Designing a nanobody against an archaeal peptidyl-prolyl isomerase

The target was peptidyl-prolyl cis-trans isomerase C from Archaea, and the binder was a nanobody (VHH) of 116 residues.

Target sequence: MVQCNASHILVGSMAEAHELIERIKSGEDFEALARKHSICPSGKDGGKLGWFGKGQMVPPFEKAAFAGKEGEVVGPVKTQFGWHVIRINGKK

Starting nanobody: QLQLVESGGGLVQAGGSLRLSCTASGSTIWMGWFRQGPGKEREFVAYIIIDRDRIYYADSVKGRFTISRDNAKNTLYLQMNSLKSEDTAVYYCAATRSTSLAGTVWGKGTRVTVSS

Predicted structure:
């Protein structure tokens, strides 16, 4: 079975998500940004979601995560919850 | 299974106010309000992260809506002021007990109609 390990930051606007992507590209720590800015409960753990398979996440998130390459920061991805910035930590 | 019961919807004139309630059957770590207007996709309105007391609003409702909760009653509130016709929607309560959003539970919804 194909699985993905990812972290994410959920924010309320596309503009916030784009700003976070630019800060990550400039070298700011993803997990510190997640603890400070994410509106998802996983933010308190640096945005870590662990390993998940198909059918476990909402479809737009799943599509983006499984399409991304290990080491890539993907987004912004819109879901009904808001805007996600996703880091792909691993695939197996 | 966690259950959510919304109440407080109704018909209100533009500029008016309405207060929605959502009672959860058990503890949650995240609760929020969402809405679905006619012909639109469901959209985020407001969140609260219960163990951190963090509150977030969609840009379209900032300054007009206030989310709050009563921990003793497991009840989430949405105070909606300065209502506009664009706020007409079915409002849904959502909650989760996990750090991921995959296990989100939804209420049946309460209808809000804002007459112009």
């Amino acid at each position: 079975m194909v699985q993905c390990n990812a972290s994410h930051i959920l924010v309320g606007s596309m503009a916030e998500a784009h700003e976070l992507i630019e800060r990550i590209k400039s070298g700011e720590d993803f997990e510190a940004l997640a603890r400070k800015h994410s509106i998802c409960p996983s933010g308190k753990d640096g945005g870590k979601l662990g390993w998940f398979g198909k059918g476990q996440m909402v479809p737009p998130f799943e599509k983006a995560a499984f399409a991304g390459k290990e080491g890539e920061v993907v987004g912004p991805v819109k879901t009904q919850f808001g805007w996600h910035v996703i880091r792909i930590n691993g695939k197996k | 299974q966690l259950q959510l019961v919304e109440s407080g919807g109704g018909l209100v004139q533009a500029g008016g106010s309405l207060r929605l309630s959502c009672t959860a059957s058990g503890s949650t770590i995240w609760m929020g309000w969402f809405r679905q207007g006619p012909g639109k996709e469901r959209e985020f309105v407001a969140y609260i992260i219960i163990d951190r007391d963090r509150i977030y609003y969609a840009d379209s409702v900032k300054g007009r809506f206030t989310i709050s909760r009563d921990n003793a009653k497991n009840t989430l509130y949405l105070q909606m002021n300065s209502l506009k016709s664009e706020d007409t929607a079915v409002y849904y309560c959502a909650a989760t007990r996990s750090t991921s959003l995959a296990g989100t539970v939804w209420g049946k919804g309460t209808r809000v109609t804002v007459s112009s």

All structures and binding effects described here were computed, not measured. Residues are numbered sequentially along each chain, not by an antibody scheme.

The site lay mostly on target loops, around Gly12, Ser38 to Cys40, and Gln80 and Phe81, with helical residues such as Arg35 and Pro41 alongside. It offered both nonpolar side chains and backbone groups available for hydrogen bonds. The nanobody met it with its framework and all three variable loops (CDRs). Each trial was compared with its parent, the best design up to that point.

Trial 1. Y56H, at the end of CDR2, left the modelled interaction about the same. Histidine rested against target Ile39 as tyrosine had, so the smaller ring apparently did a similar job. The parent was kept.

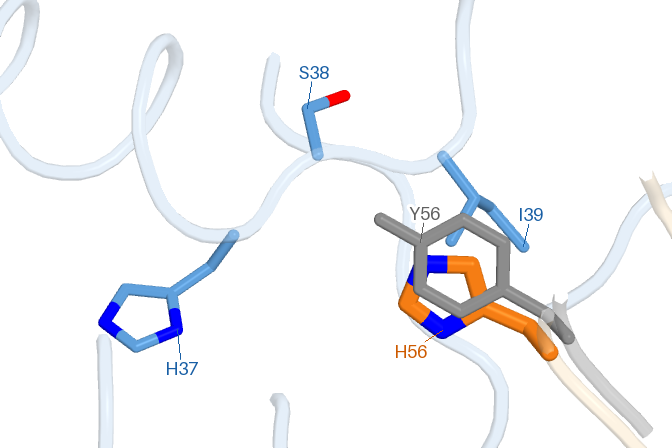
Y56H near target His37, Ser38 and Ile39, with the old side chain gray, the new one orange and target residues blue. Dashes in these pictures mark polar contacts in a single prediction; the text counts only contacts that most of the models share.

Trial 2. Y47I + R54K, in CDR2, was favored by the calculation and became the parent. Binder Ile47 still met target Ile39 but gave up tyrosine's packing and backbone hydrogen bond with target Phe81. Binder Lys54 hydrogen-bonded to the backbone of target Arg35, which arginine had only grazed. This trial alone could not apportion the credit.

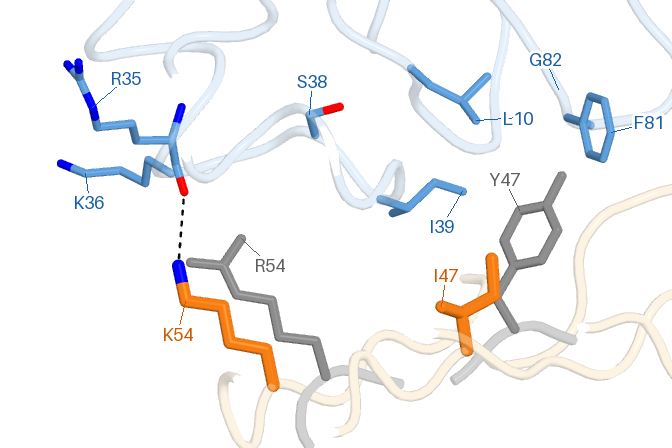
Y47I + R54K with target Arg35, Lys36, Ser38, Ile39 and Phe81.

Trial 3. I49L, also in CDR2, made little predicted difference. Leucine settled against target Ile39 and Pro41, whereas isoleucine had only skimmed the surface. The added contact brought no clear benefit, and the mutation was dropped.

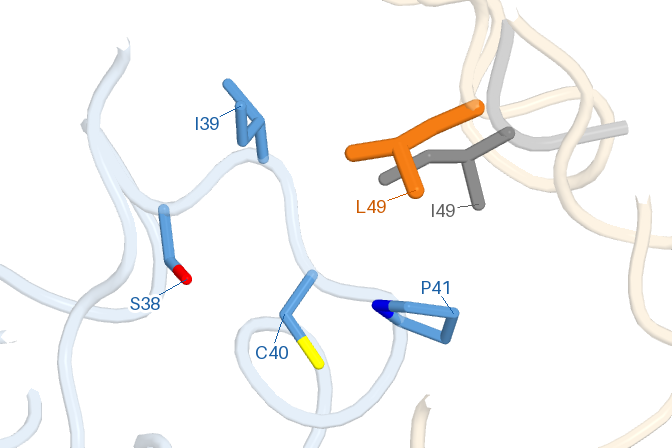
I49L beside target Ser38, Ile39, Cys40 and Pro41.

Trial 4. With Y56M, the modelled interaction became much stronger. Tyrosine's hydrogen bond to the target Ser38 backbone disappeared, but methionine kept target Ile39 and also reached Val11 and Gly12. Its flexible, nonpolar chain probably fitted this patch better than a rigid ring. Binder framework residues Arg42 and Phe44 also gained hydrogen bonds to target Gln80. The mutation was carried forward.

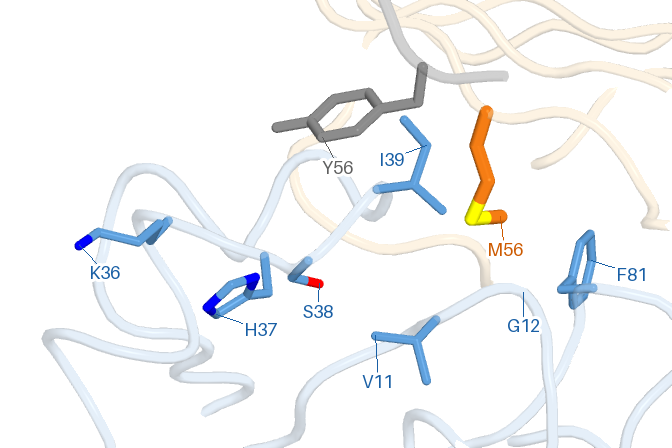
Y56M with target Val11, Gly12, Ser38 and Ile39.

Trial 5. T104W, in CDR3, was predicted to destabilize the complex greatly. Threonine had touched target Phe81, and tryptophan added target Leu10, Cys40 and Pro41. However, the pose shifted, both hydrogen bonds to target Gln80 broke, and binder Trp30 left target Phe81. The bulky ring may have pushed the nanobody out of position.

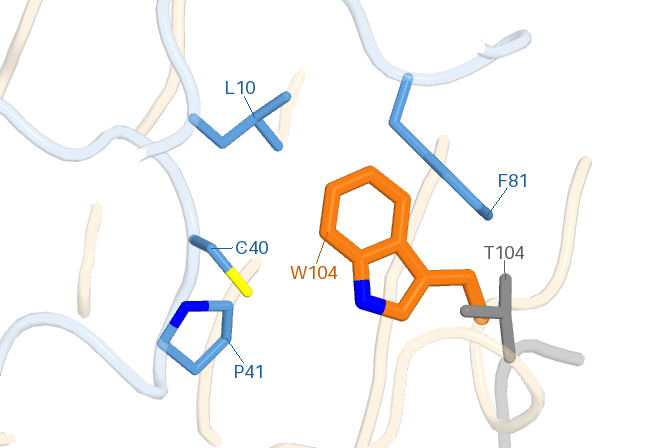
T104W among target Leu10, Cys40, Pro41 and Phe81.

Trial 6. The calculation strongly disfavored I29N + M56Y. In CDR1, polar asparagine lost isoleucine's contact with target Pro41. Binder Tyr56 recovered its hydrogen bond to target Ser38 but surrendered target Val11 and Gly12. Both mutations removed nonpolar packing, so either could have contributed.

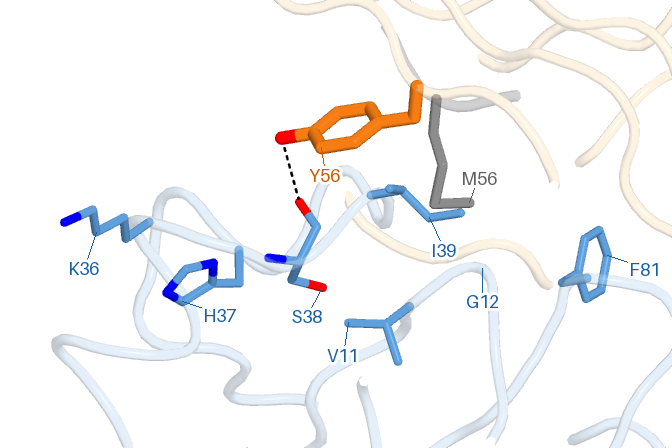
M56Y with target Val11, Gly12, Ser38 and Ile39.

Trial 7. S98F, in CDR3, made the modelled interaction much weaker. Neither side chain did more than brush target Pro41, so local contacts did not explain the result. The hydrogen bonds to target Gln80 were lost, suggesting an indirect effect on how the nanobody sat.

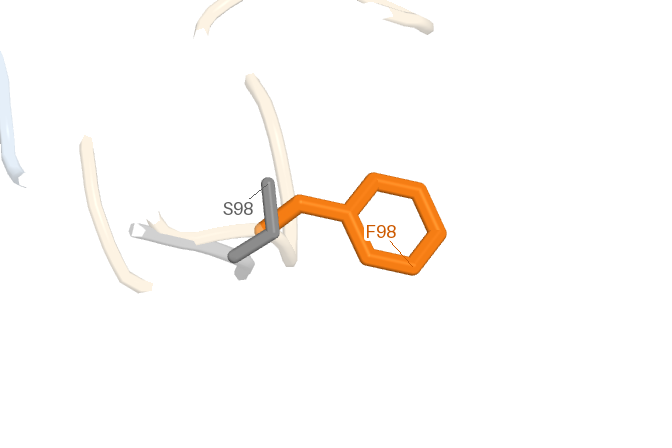
S98F, with no target residue near enough to be drawn.

Trial 8. K54I + T99V was heavily disfavored by the calculation. In the parent, binder Lys54 hydrogen-bonded to the backbones of target Arg35, Lys36 and Ser38 and leaned on Ile39. Isoleucine, whose side chain cannot donate hydrogen bonds, made no lasting contact. In CDR3, Val99 kept the backbone bond to target Ser42 but lost target Pro41. The pose also moved, and the two effects could not be separated.

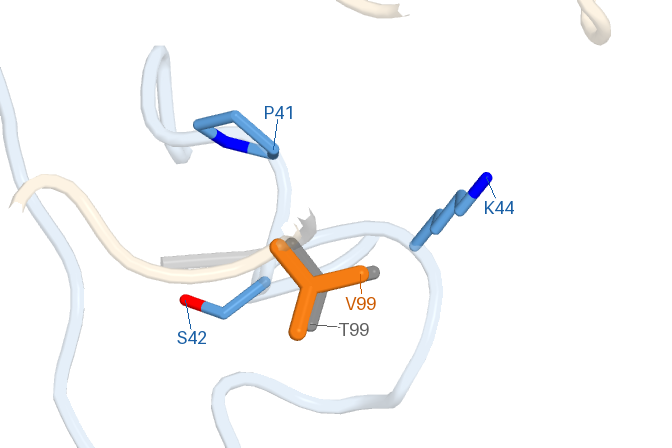
T99V beside target Pro41, Ser42 and Lys44.

Trial 9. M56A sharply weakened the modelled interaction. Alanine scarcely reached target Ile39 and lost target Val11 and Gly12, while the hydrogen bonds to target Gln80 vanished. Nonpolar character apparently was not enough without methionine's length.

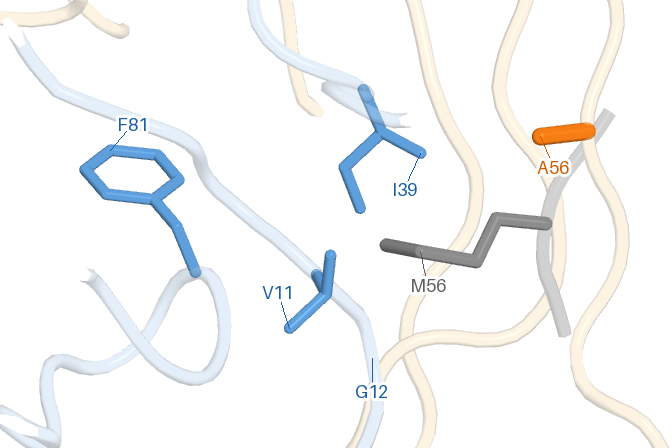
M56A with target Val11, Gly12, Ile39 and Phe81.

Trial 10. For I47L + K54S, the prediction was a much less stable complex. Binder Leu47 still lay against target Ile39, but binder Ser54 lost all of lysine's contacts, probably because it was too short to reach the target backbone. The changed branching at position 47 could also have mattered.

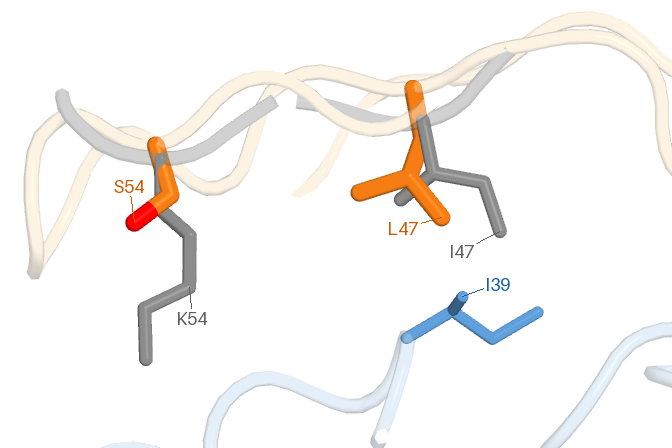
I47L + K54S near target Ile39, with the old binder laid onto the new pose.

Trial 11. I49L, tried again on the parent carrying Met56, was predicted to stabilize the complex and was kept. Isoleucine had touched only target Ile39, while leucine extended to Cys40 and Pro41. Since the same mutation had been neutral in trial 3, its value seemed to depend on the residue at binder position 56.

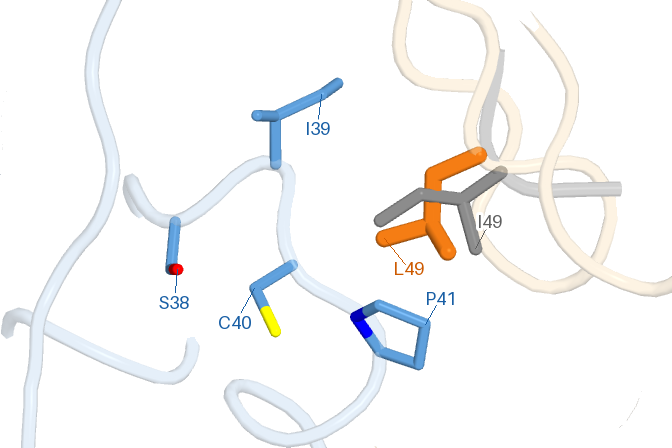
I49L beside target Ser38, Ile39, Cys40 and Pro41.

Trial 12. The calculation was essentially indifferent to R52L, in CDR2. Arginine's hydrogen bond to the target Arg35 backbone gave way to leucine packing against target Lys44, plausibly an even trade. The parent retained arginine.

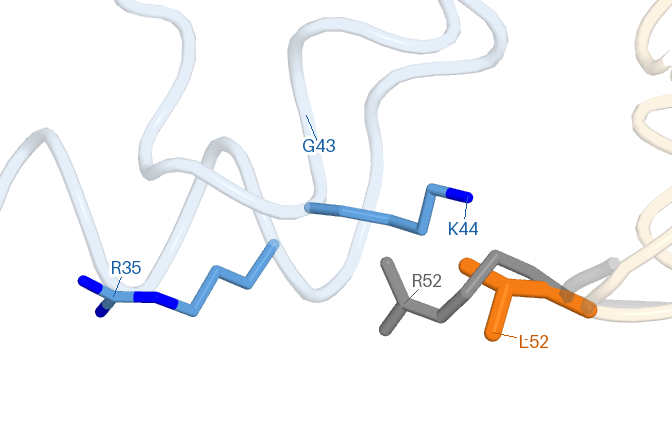
R52L with target Arg35, Gly43 and Lys44.

Trial 13. W30I + M56Y was strongly disfavored by the calculation, and the nanobody could not be placed reliably. In the parent's CDR1, Trp30 had hydrogen-bonded to the target Ile39 backbone and touched target Pro41 and Phe81. Isoleucine lacks tryptophan's broad ring and side-chain donor, but the new contacts were unknown, and binder Met56 had been replaced too.

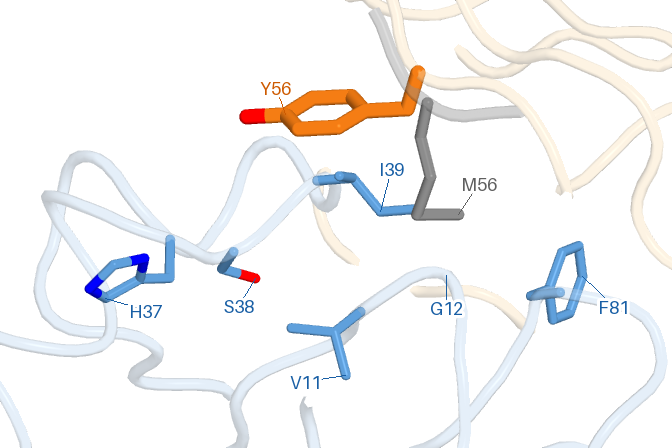
M56Y with target Val11, Gly12, Ser38 and Ile39.

Trial 14. The reversion I47Y left the modelled interaction far weaker. Tyrosine kept target Ile39 and regained both its packing and its backbone hydrogen bond with target Phe81, so the contacts did not explain the loss. This single mutation did show that isoleucine was preferred in this parent.

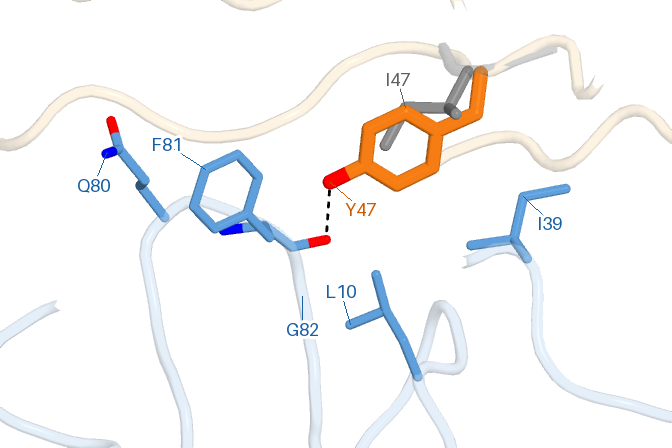
I47Y among target Leu10, Ile39, Gln80, Phe81 and Gly82.

Trial 15. I47V was predicted to destabilize the complex severely. Valine, one carbon smaller, still touched target Ile39, leaving no missing contact to blame. With larger tyrosine also disfavored, the position seemed to need a close match in size and shape.

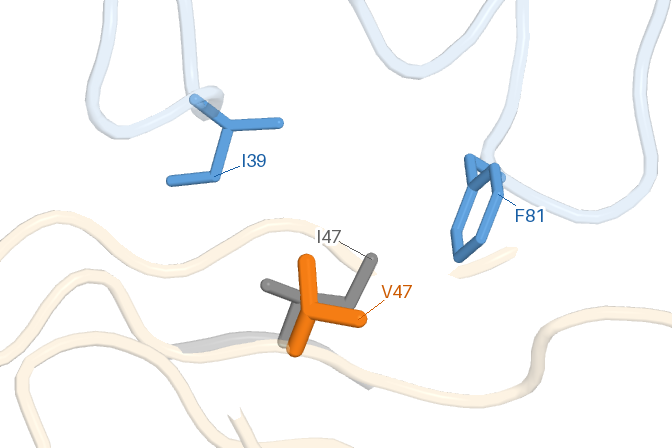
I47V beside target Ile39 and Phe81.

Trial 16. L101F, in CDR3, weakened the modelled interaction. Phenylalanine kept leucine's contacts with target Cys40 and Phe81 and added target His8, Met57, Val58, Phe61 and His84. Fitting a rigid ring among these residues may have carried a cost that the contacts did not reveal.

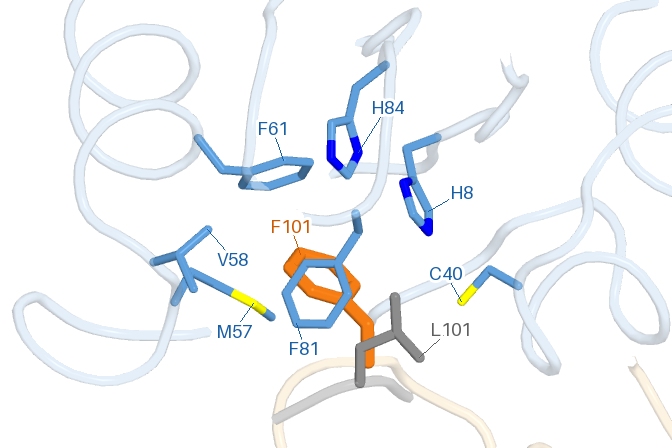
L101F among target His8, Cys40, Met57, Val58, Phe61, Phe81 and His84.

Trial 17. With L101Y, the predicted complex became far less stable. Tyrosine reached the same additional residues as phenylalanine but lost leucine's contact with target Cys40. Beyond the ring's bulk, placing a hydroxyl in largely nonpolar surroundings may have added a penalty.

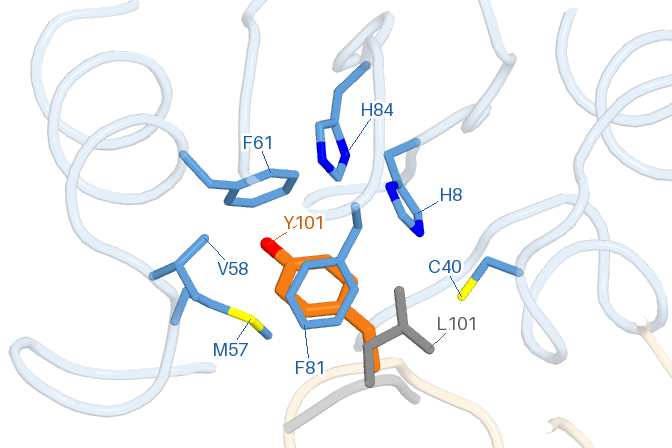
L101Y among target His8, Cys40, Met57, Val58, Phe61, Phe81 and His84.

Trial 18. L49N + T99P made the modelled interaction much weaker. Polar asparagine lost leucine's packing across target Ile39, Cys40 and Pro41. Proline, which lacks a backbone NH and constrains a loop, lost the backbone hydrogen bond to target Ser42. Either loss could have been responsible, and the parent stood.

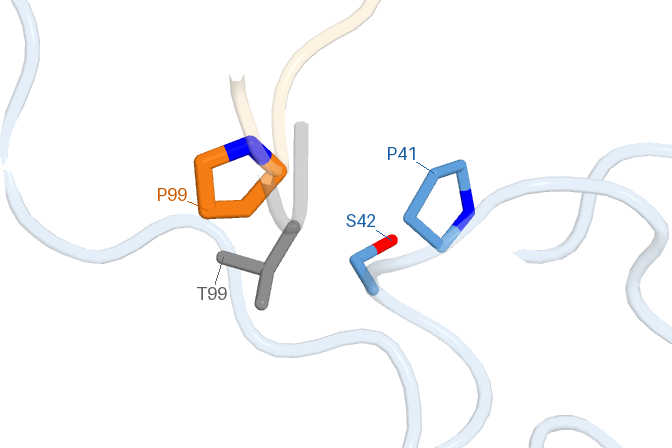
T99P beside target Pro41 and Ser42.

The best design came from trial 11 and carried Y47I + I49L + R54K + Y56M. The calculation favored it greatly over the start, and its interface was predicted with confidence.

Final nanobody: QLQLVESGGGLVQAGGSLRLSCTASGSTIWMGWFRQGPGKEREFVAIILIDRDKIMYADSVKGRFTISRDNAKNTLYLQMNSLKSEDTAVYYCAATRSTSLAGTVWGKGTRVTVSS

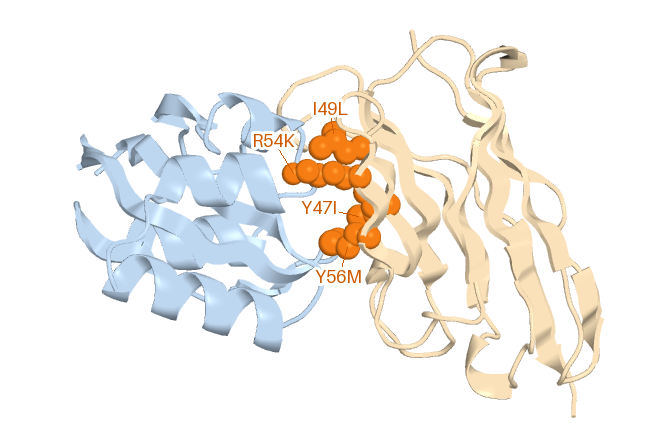
The whole final complex, with the target pale blue, the binder pale orange and side chains that differ from the start as orange spheres.

Against this target, the predictions favored well-fitted, nonaromatic hydrophobic side chains around target Ile39: isoleucine at binder position 47, methionine at 56 and, with that methionine present, leucine at 49. They also preferred leucine to an aromatic ring at binder position 101, against target Cys40 and Phe81. Binder Phe34, Phe44 and Trp106 surrounded target Phe81 as well, but were never varied.

The favored polar contacts went largely to the target backbone, from the long donor side chain of binder Lys54, from Trp30 and from the backbone of Thr99, although these positions were only mutated alongside others. Framework hydrogen bonds to target Gln80 were lost in many disfavored designs, whereas binder position 52 tolerated leucine.

The predictions argued against aromatic bulk at binder positions 47, 98, 101 and 104, and against shortening 47 or 56. They favored side chains that fitted the existing pose over those that merely touched more of the target.